Designing a nanobody against a recombinase catalytic domain

How does a binder grip a surface crowded with charged and polar side chains? Each group it buries gives up water and needs something in return, yet flat rings and the hydrocarbon stems of side chains also offer places to pack. This is the problem posed by our target, a resolvase/invertase-type recombinase catalytic domain-containing protein from Nitrospinaceae.

The target sequence is: MADPPDIDIERRLEDLHTAANKLNIEVVFSDLSDPEFPAKSGLCKIHGRDIILLDRTLPPAQQIEVLLETLRQFDLETIFLAAWIRDRLERPET

The starting binder, a nanobody, is: QVQLVESGGGLVQVGGSLRLSCVVSGSAFSNYAVGWYRQAPGKRREMVADINALGRTNYAGSVKGRFTISRDNAKKTSYLQMNNVKPEDTGVYYCRLETRRDYWGQGTQVTVSS

Here is the predicted structure of the unmutated complex.
């Protein structure tokens, strides 16, 4: 059974996923460790559409950071964001 | 906990139609892609159709033009409309919710008879 702290991480991932969808950005979970077609998590374009490719094998905290960094690149003034997202995006990256 | 329940399977004659449903509970359904897969005895499970959170659909070549996937986010349900069915459509049909951790339903049997 899941540890109670995992509930907060799952909620954060859902909030970020919702924000991406509001920007018309598809979030795709995939195993990116295939050595024949290596890829990194992040923003890409497929057939002219914005897609966030998330490595399914990354720790959830790292998936959160990929989503945050990707969203930073977009104009977020036109969508509702959970407060924690806007707060986090106002911080410099370390 | 996330649960997926397929329904609507059964016996259908070649050329006939059948509508499958997948009801999802315990998740933020509208954020995630839903896929339908099928497996005949002795064969690998194969993708049939999927629909993402933005409404974009993809179909296996063998079903394109005959099957239609849809979703109703208010009912947390995905539908697979199967038209002009063929014997090769026989199998157990599964729905998949494509979250960080994939969730699968129990499957519903579709049998196409001549």
């Amino acid at each position: 059974m899941a540890d109670p702290p995992d509930i907060d991480i799952e909620r954060r991932l859902e909030d970020l996923h919702t924000a991406a969808n509001k920007l018309n950005i598809e979030v795709v979970f995939s195993d990116l460790s295939d050595p024949e077609f290596p890829a990194k998590s992040g923003l890409c374009k497929i057939h002219g559409r914005d897609i966030i490719l998330l490595d399914r094998t990354l720790p959830p905290a790292q998936q959160i950071e990929v989503l945050l960094e990707t969203l930073r690149q977009f104009d977020l003034e036109t969508i509702f964001l959970a407060a924690w997202i806007r707060d986090r995006l106002e911080r410099p990256e370390t | 906990q996330v649960q997926l329940v397929e329904s609507g399977g059964g016996l259908v004659q070649v050329g006939g139609s059948l509508r499958l449903s997948c009801v999802v509970s315990g998740s933020a359904f509208s954020n995630y892609a839903v896929g339908w897969y099928r497996q005949a005895p002795g064969k690998r499970r194969e993708m049939v159709a999927d629909i993402n959170a933005l409404g974009r659909t993809n179909y296996a070549g063998s079903v394109k033009g005959r099957f239609t996937i849809s979703r109703d986010n208010a009912k947390k349900t995905s539908y697979l409309q199967m038209n002009n069915v063929k014997p090769e459509d026989t199998g157990v049909y599964y729905c998949r919710l494509e979250t960080r951790r994939d969730y699968w339903g129990q499957g519903t049997q579709v049998t196409v008879s001549s």

Numbering runs sequentially along each chain, with no antibody scheme. Every structure and every effect on binding here is computed rather than measured.

The binder's loop CDR1 faces a target helix bearing Glu14, His17, Thr18 and Asn21. CDR2 reaches the target's Asn24 in a loop and its Glu26 and Arg49 in strands, while CDR3 lies by the target's Glu10, Phe29 and Arg56. Both chains have an Arg56, so watch whose is meant. We compare each variant with the best design so far, initially the starting binder.

1. The binder's Asp102, in CDR3, forms a salt bridge with the target's Arg56. Would you expect D102N to loosen the binder's hold? Result: No, the predicted hold is about the same. Neutral Asn102 only grazes that arginine, which suggests that the bridge contributes little here. We keep the starting design.

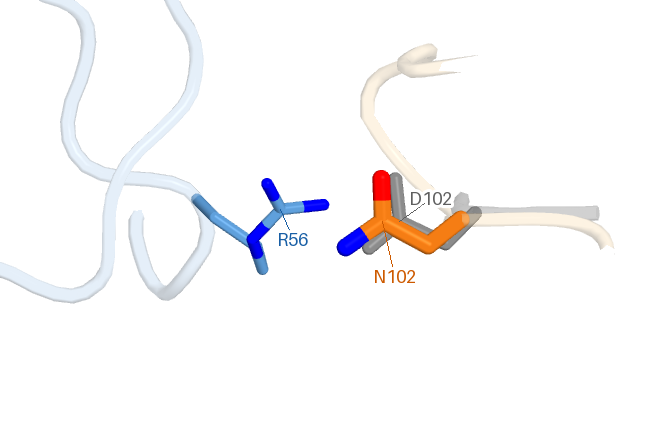
D102N beside the target's Arg56, with the old side chain gray, the new one orange and target residues blue. Only one of the repeated predictions is pictured each time, with dashes for its possible hydrogen bonds; a bond that most other predictions lack is treated as absent in the text.

2. The binder's Leu54, in CDR2, rests against the target's Asn21, Asn24 and Glu26. How would L54N change engagement with the target? Result: It weakens predicted engagement, and no reliable bound arrangement emerges. Although the neighbors are polar, they probably offer a packing surface that suits a hydrophobic side chain better than a small amide. Leu54 stays.

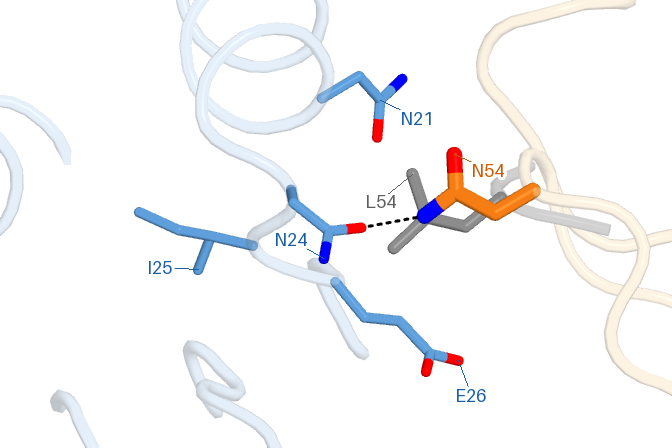
L54N with the target's Asn21, Asn24, Ile25 and Glu26.

3. Besides Leu54, take the binder's Arg56, which lies against the like-charged target Arg49, and its Glu98, which skims the target's Phe29. True or false: L54V, R56S and E98M together would boost affinity. Result: False; predicted affinity goes down, and the binder's placement is uncertain. Shorter CDR2 side chains may sacrifice more in packing than they save in repulsion, but we cannot separate the three effects. None is kept.

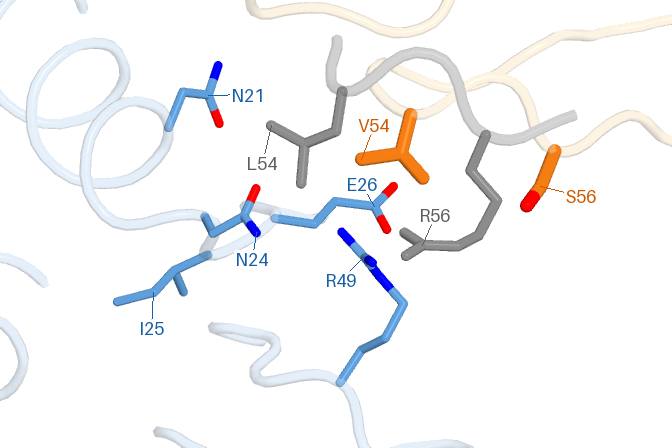
L54V and R56S near the target's Asn21, Asn24, Glu26 and Arg49.

4. The binder's Thr99, in CDR3, only brushes the target's Phe29 and Arg56. Does T99V compromise recognition? Result: Yes, predicted recognition suffers badly, with no dependable docking. Such faint contacts do not explain the loss. Valine has nearly threonine's shape but lacks its hydroxyl, which perhaps helps organize the loop. Thr99 stays.

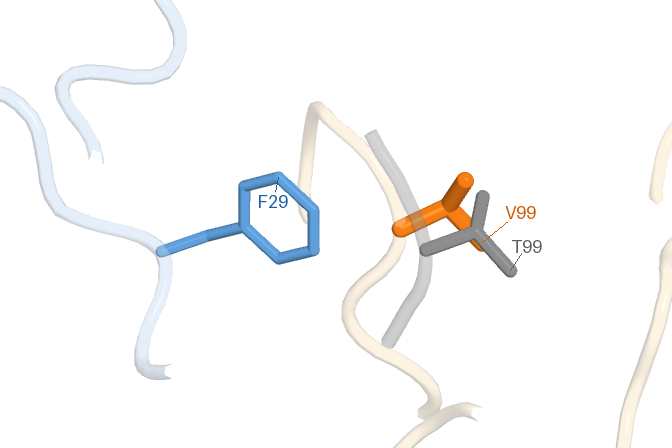
T99V beside the target's Phe29.

5. The binder's Asn31, in CDR1, hydrogen-bonds to the target's Thr18 and the backbone of Glu14, and through its own backbone to His17 and Asn21. It also packs against His17 and Thr18. Would you expect N31F to loosen the hold? Result: Yes, the modelled hold loosens, and the complex cannot be placed with confidence. A rigid ring may be too bulky this close to the helix. We discard it.

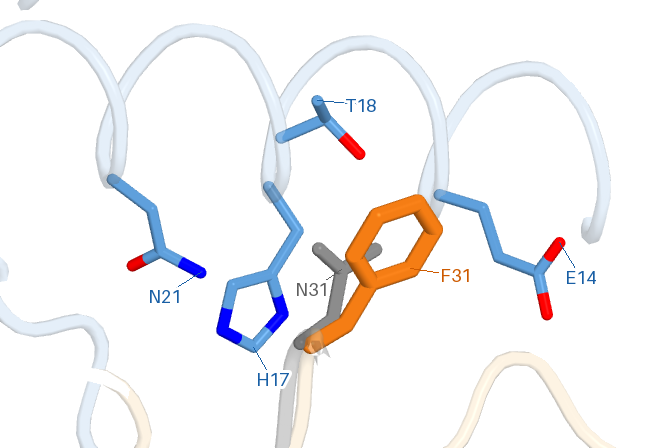
N31F laid onto the earlier design's pose, with the target's Glu14, His17, Thr18 and Asn21.

6. The binder's Asn31 sits on the helix, its Leu54 by the target's Asn24, and its Arg96 near the like charge of the target's Arg56. How would N31L, L54S and R96E change engagement? Result: Predicted engagement weakens greatly, leaving no trustworthy arrangement. Any benefit from reversing the charge is hidden. Serine at 54 could repeat the trouble with asparagine, though nothing isolates it. The set is dropped.

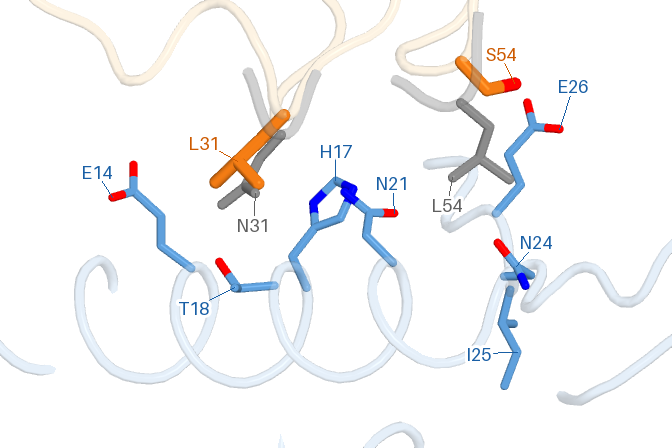
N31L and L54S with the target's Glu14, His17, Thr18, Asn21, Asn24 and Glu26.

7. The binder's Tyr32 leans on the target's His17, while its Leu54 and Arg56 meet the target's Glu26 and Arg49, respectively. True or false: Y32R, L54I and R56K would boost affinity. Result: False; predicted affinity falls sharply, and the binding position is unresolved. Two substitutions look conservative, so losing the ring against His17 is a plausible but unproven cause. We keep none.

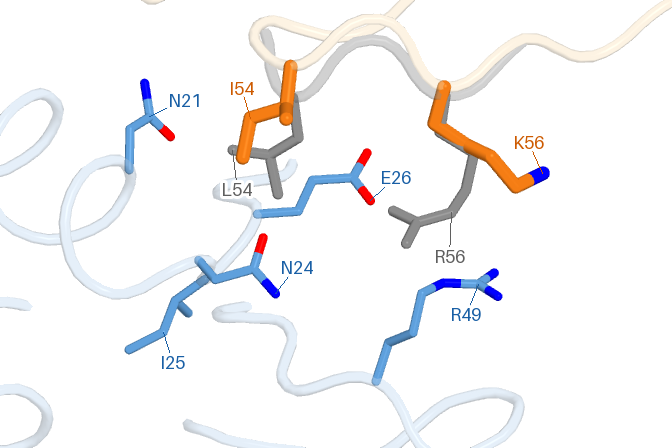
L54I and R56K laid onto the earlier design's pose, near the target's Asn21, Asn24, Glu26 and Arg49.

8. The binder's Asn31 and Tyr32 both touch the target's His17. Its Arg100 forms a salt bridge with the target's Glu10, packs against Phe29, Pro60 and Gln63, and bonds through its backbone to the target's Arg56. Do N31Y, Y32F and R100Y compromise recognition? Result: Yes, predicted recognition declines, without a convincing bound structure. A ring at 31 may again crowd the helix, although the other changes could contribute. The starting design stands.

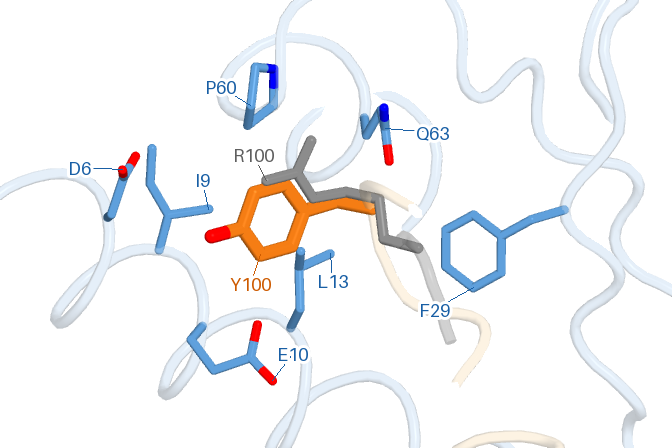
R100Y among the target's Glu10, Leu13, Phe29, Pro60 and Gln63.

9. The binder's Arg96 puts a positive charge close to the target's Arg56. Would you expect R96S to loosen the hold? Result: Yes, the predicted hold loosens, and the docking becomes uncertain. Relief of repulsion would suggest the opposite, so the contacts give no explanation. Arg96 may support the shape of CDR3, and we retain it.

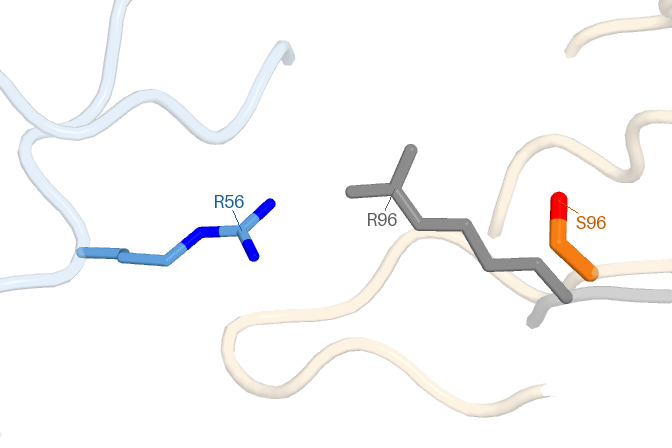
R96S beside the target's Arg56.

10. Return to the binder's Asn31, hydrogen-bonded along the target helix from Glu14 to Asn21. How would N31I change engagement? Result: It strengthens predicted engagement. Ile31 packs against the target's Glu14, His17 and Thr18, and its backbone still bonds to His17. A compact, branched hydrocarbon seems to fit where phenylalanine does not, and well enough to repay the lost hydrogen bonds. This is now the best design so far.

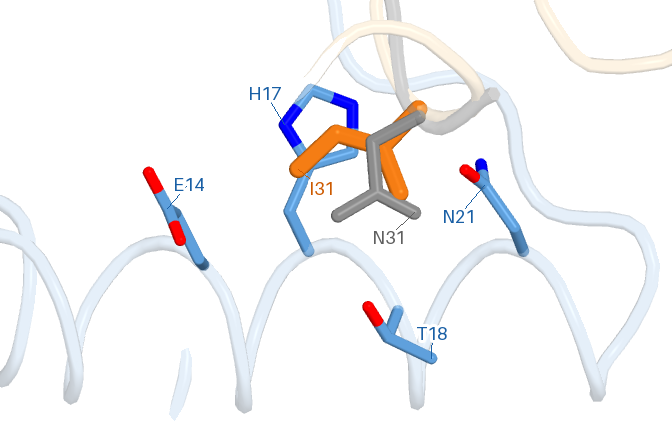
N31I with the target's Glu14, His17, Thr18 and Asn21.

11. The binder's Ala28 just reaches the target's Glu14, its Ile31 lies on the helix, and its Arg100 pairs with the target's Glu10. True or false: A28Y, I31N and R100Q would boost affinity. Result: False; predicted affinity drops. Tyr28 packs on Glu14 and Asn31 regains hydrogen bonds to the helix, while Gln100 keeps only the contact with the target's Phe29. Giving up isoleucine probably accounts for some of the decline. Nothing carries forward.

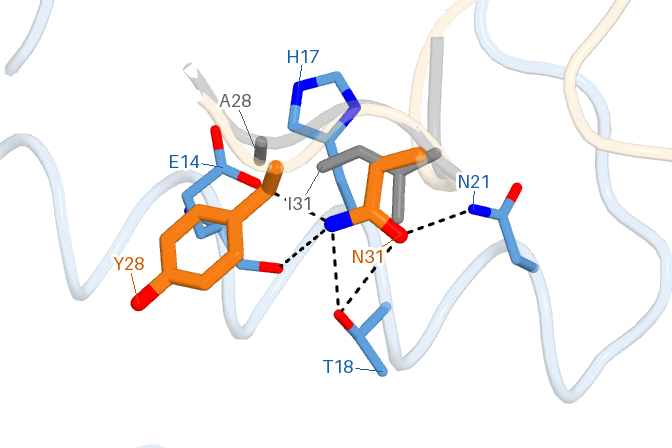
I31N and A28Y with the target's Glu14, His17, Thr18 and Asn21.

12. Again the binder's Ala28 and Ile31 face the helix, and its Arg56 rests on the target's Arg49. Do A28P, I31N and R56H compromise recognition? Result: Yes, modelled recognition is poorer. Yet Pro28 packs on the target's Glu14, Tyr32 gains a hydrogen bond to it, Asn31 bonds to the helix, and His56 touches Arg49 without the charge conflict. These contacts do not explain the decline, though losing isoleucine again may. We set the variant aside.

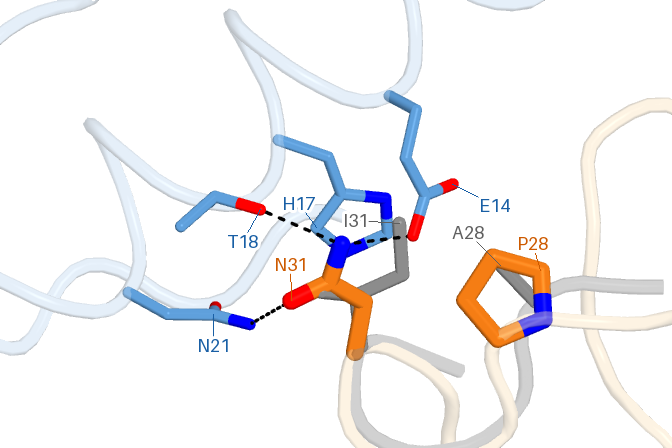
I31N and A28P with the target's Glu14, His17, Thr18 and Asn21.

13. The binder's Leu54 still covers the target's Asn21, Asn24 and Glu26. Would you expect L54F to loosen the hold? Result: No, it tightens the predicted hold. Phe54 keeps those contacts and also reaches the target's Ile25. A broad hydrophobic face likely covers this patch more fully, consistent with the poor showing of asparagine. Phe54 joins Ile31 in the best design so far.

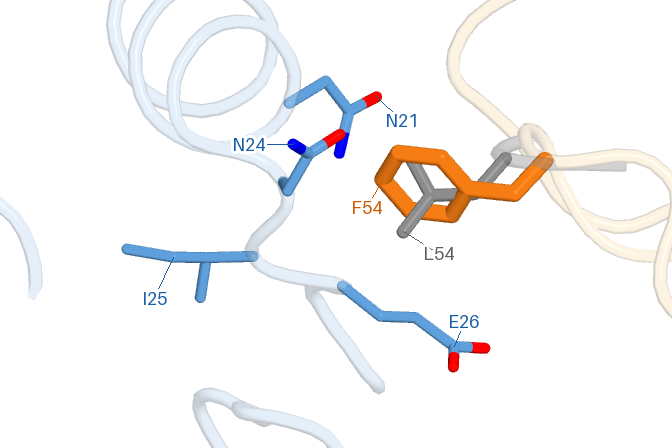
L54F with the target's Asn21, Asn24, Ile25 and Glu26.

14. In this design, the backbone of the binder's Thr99 hydrogen-bonds to the target's Arg56. How would T99L change engagement? Result: Predicted engagement weakens. The backbone bond survives, and the binder's Tyr32 and Arg100 gain contacts with the target's Glu14 and Leu13, respectively. However, Ile31 loses its packing on Glu14, and Asp102 its packing on the target's Arg56. As with valine, the missing hydroxyl may unsettle the loop. Thr99 remains.

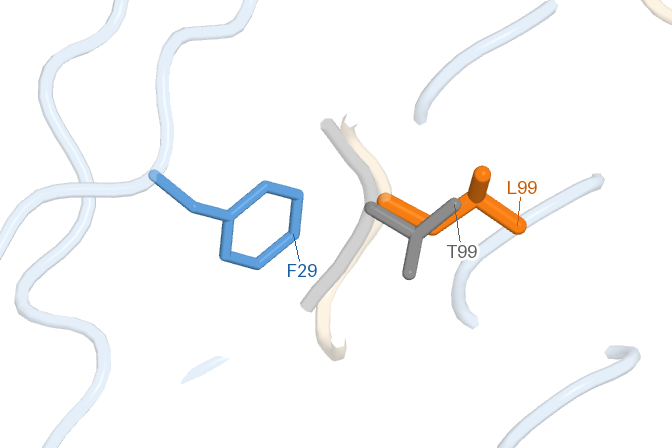
T99L beside the target's Phe29.

15. The binder's Ala28 and Glu98 make only glancing contact with the target's Glu14 and Phe29, respectively, while its Arg100 bridges to Glu10. True or false: A28R, E98M and R100S would boost affinity. Result: True, predicted affinity goes up. Arg28 forms salt bridges with the target's Glu14 and Asp15 and hydrogen-bonds to Glu14 and Thr18. Tyr32 also packs on Glu14 and bonds to it. Met98 still hardly meets Phe29. Ser100 gives up Glu10 but keeps Phe29 and the backbone bond to the target's Arg56. Placing a cation on the acidic helix is an attractive explanation, but no variant isolates it. All three carry forward.

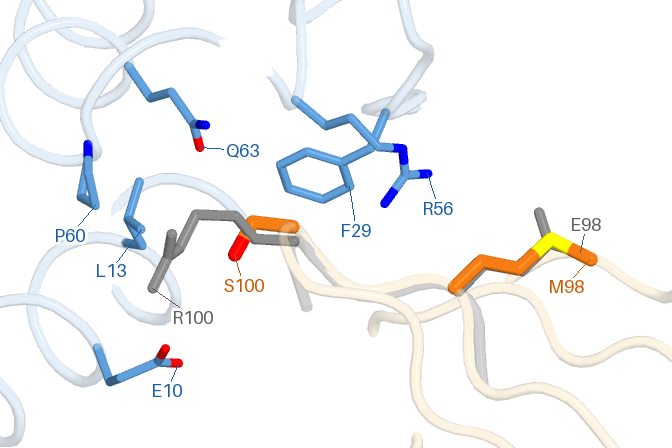
R100S and E98M with the target's Glu10, Leu13, Phe29, Arg56, Pro60 and Gln63.

16. The binder's Tyr32 now bonds to the target's Glu14 and packs on His17, its Asn52 hydrogen-bonds to Glu26, and its Arg56 lies against Arg49. Do Y32F, N52Y and R56H compromise recognition? Result: Yes, severely, in the prediction. Phe32 and Tyr52 still pack but lose their hydrogen bonds, and His56 finds no stable partner. The binder's Ala53 gains a backbone bond to Glu26, while Arg28, Thr99 and Ser100 lose backbone bonds. The binder may be shifting as its polar anchors go. We reject the set.

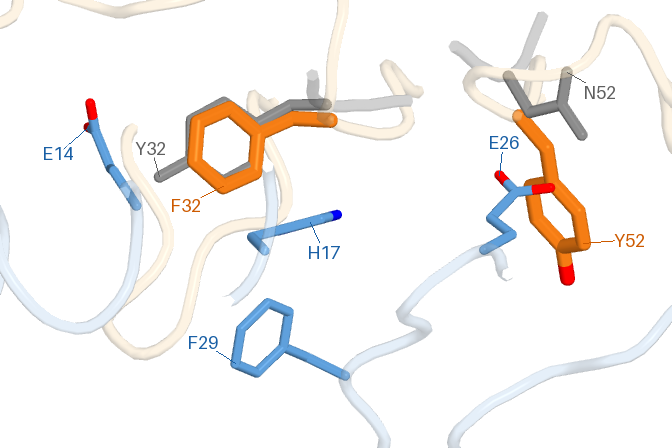
Y32F and N52Y with the target's Glu14, His17, Glu26 and Phe29.

17. The binder's Ile31 packs on the target's Glu14 and His17, with a backbone bond to the latter. Its Phe54 covers the patch around Ile25, and its Asp102 pairs with the target's Arg56. Would you expect I31P, F54Y and D102E to loosen the hold? Result: Yes, the predicted hold loosens greatly, and no credible complex emerges. Proline restricts the backbone and could distort CDR1, but the added hydroxyl or longer acid may also matter. None is adopted.

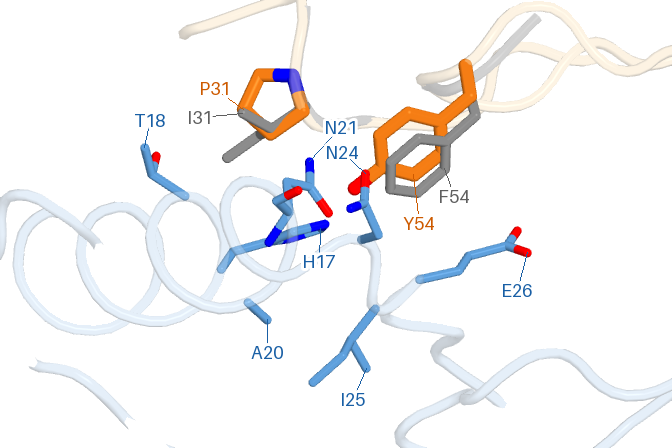
F54Y and I31P laid onto the earlier design's pose, with the target's His17, Thr18, Asn21, Asn24, Ile25 and Glu26.

18. The binder's Arg28 pairs with the target's Glu14 and Asp15, its Asn52 bonds to Glu26, and its Met98 skims Phe29. How would R28K, N52P and M98V change engagement? Result: Computed engagement is far weaker. Lys28 keeps hydrogen bonds to Glu14 and Thr18 but forms no salt bridge, while Pro52 and Val98 scarcely reach the target. The binder's Arg56 also leaves Arg49, and Ser100 loses its backbone bond. Lysine may be unable to span the acids as arginine does, though proline could equally disturb CDR2. The variant is dropped.

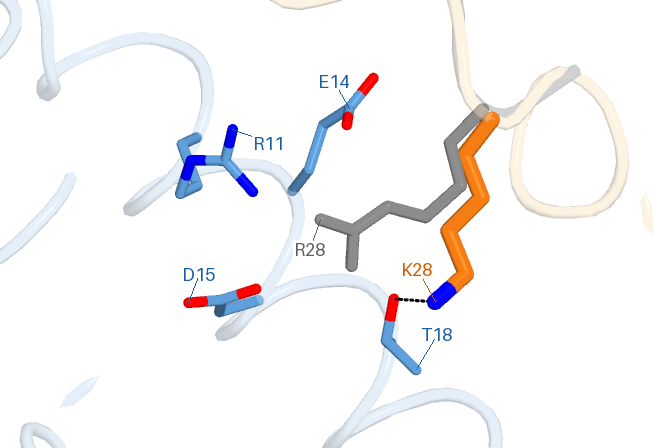
R28K with the target's Arg11, Glu14, Asp15 and Thr18.

19. The binder's Tyr32 lays its ring against the target's Glu14 and His17 and hydrogen-bonds to Glu14. True or false: Y32L would boost affinity. Result: False; predicted affinity falls steeply. Leu32 only grazes His17, and although Arg28 gains packing on Asp15, Ser100 loses its backbone bond to the target's Arg56. Hydrophobicity alone seems insufficient: the position probably needs the ring, the hydroxyl or both. Tyr32 stays.

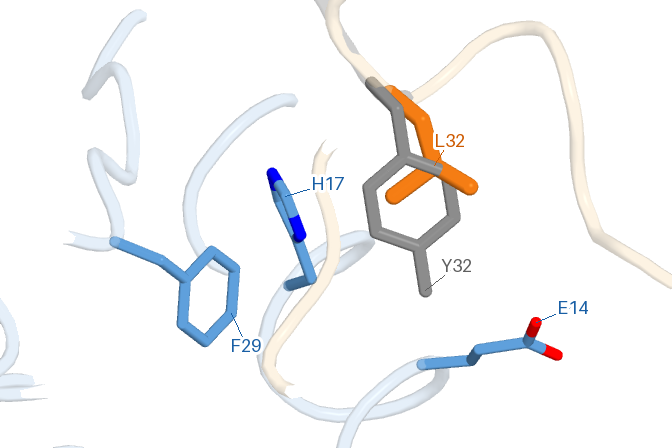
Y32L with the target's Glu14, His17 and Phe29.

The best design overall is variant 15, which carries A28R, N31I, L54F, E98M and R100S. It is predicted to bind far better than the starting nanobody, although confidence in its interface is only moderate.

Its sequence is: QVQLVESGGGLVQVGGSLRLSCVVSGSRFSIYAVGWYRQAPGKRREMVADINAFGRTNYAGSVKGRFTISRDNAKKTSYLQMNNVKPEDTGVYYCRLMTSRDYWGQGTQVTVSS

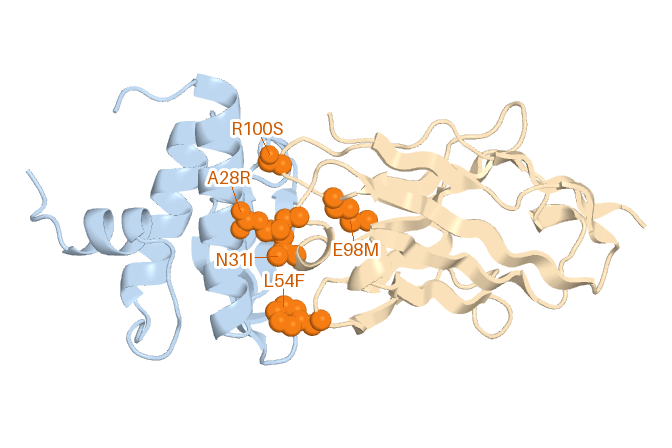
The whole final complex, with the target pale blue, the binder pale orange and side chains that differ from the start as orange spheres.

So what does this target want from a binder? Along its helix, the predictions favor a compact hydrophobic isoleucine at binder position 31 and a tyrosine at 32, both against the target's Glu14 and His17. They also favor arginine at 28, facing Glu14 and Asp15, although its benefit appears only alongside Met98 and Ser100.

In CDR2, the predictions favor phenylalanine at 54 across the target's Asn21, Asn24, Ile25 and Glu26 and, less certainly, asparagine at 52 to bond with Glu26. In CDR3, they favor keeping Arg96 and Thr99, with the backbones of 99 and 100 bonded to the target's Arg56. The salt bridges from binder positions 100 and 102 appear dispensable in the settings tried.

The predictions disfavor a bulky ring at 31, leucine at 32, a small polar residue at 54 and a hydrocarbon side chain at 99. They also give no support to removing an arginine merely because a like charge lies nearby.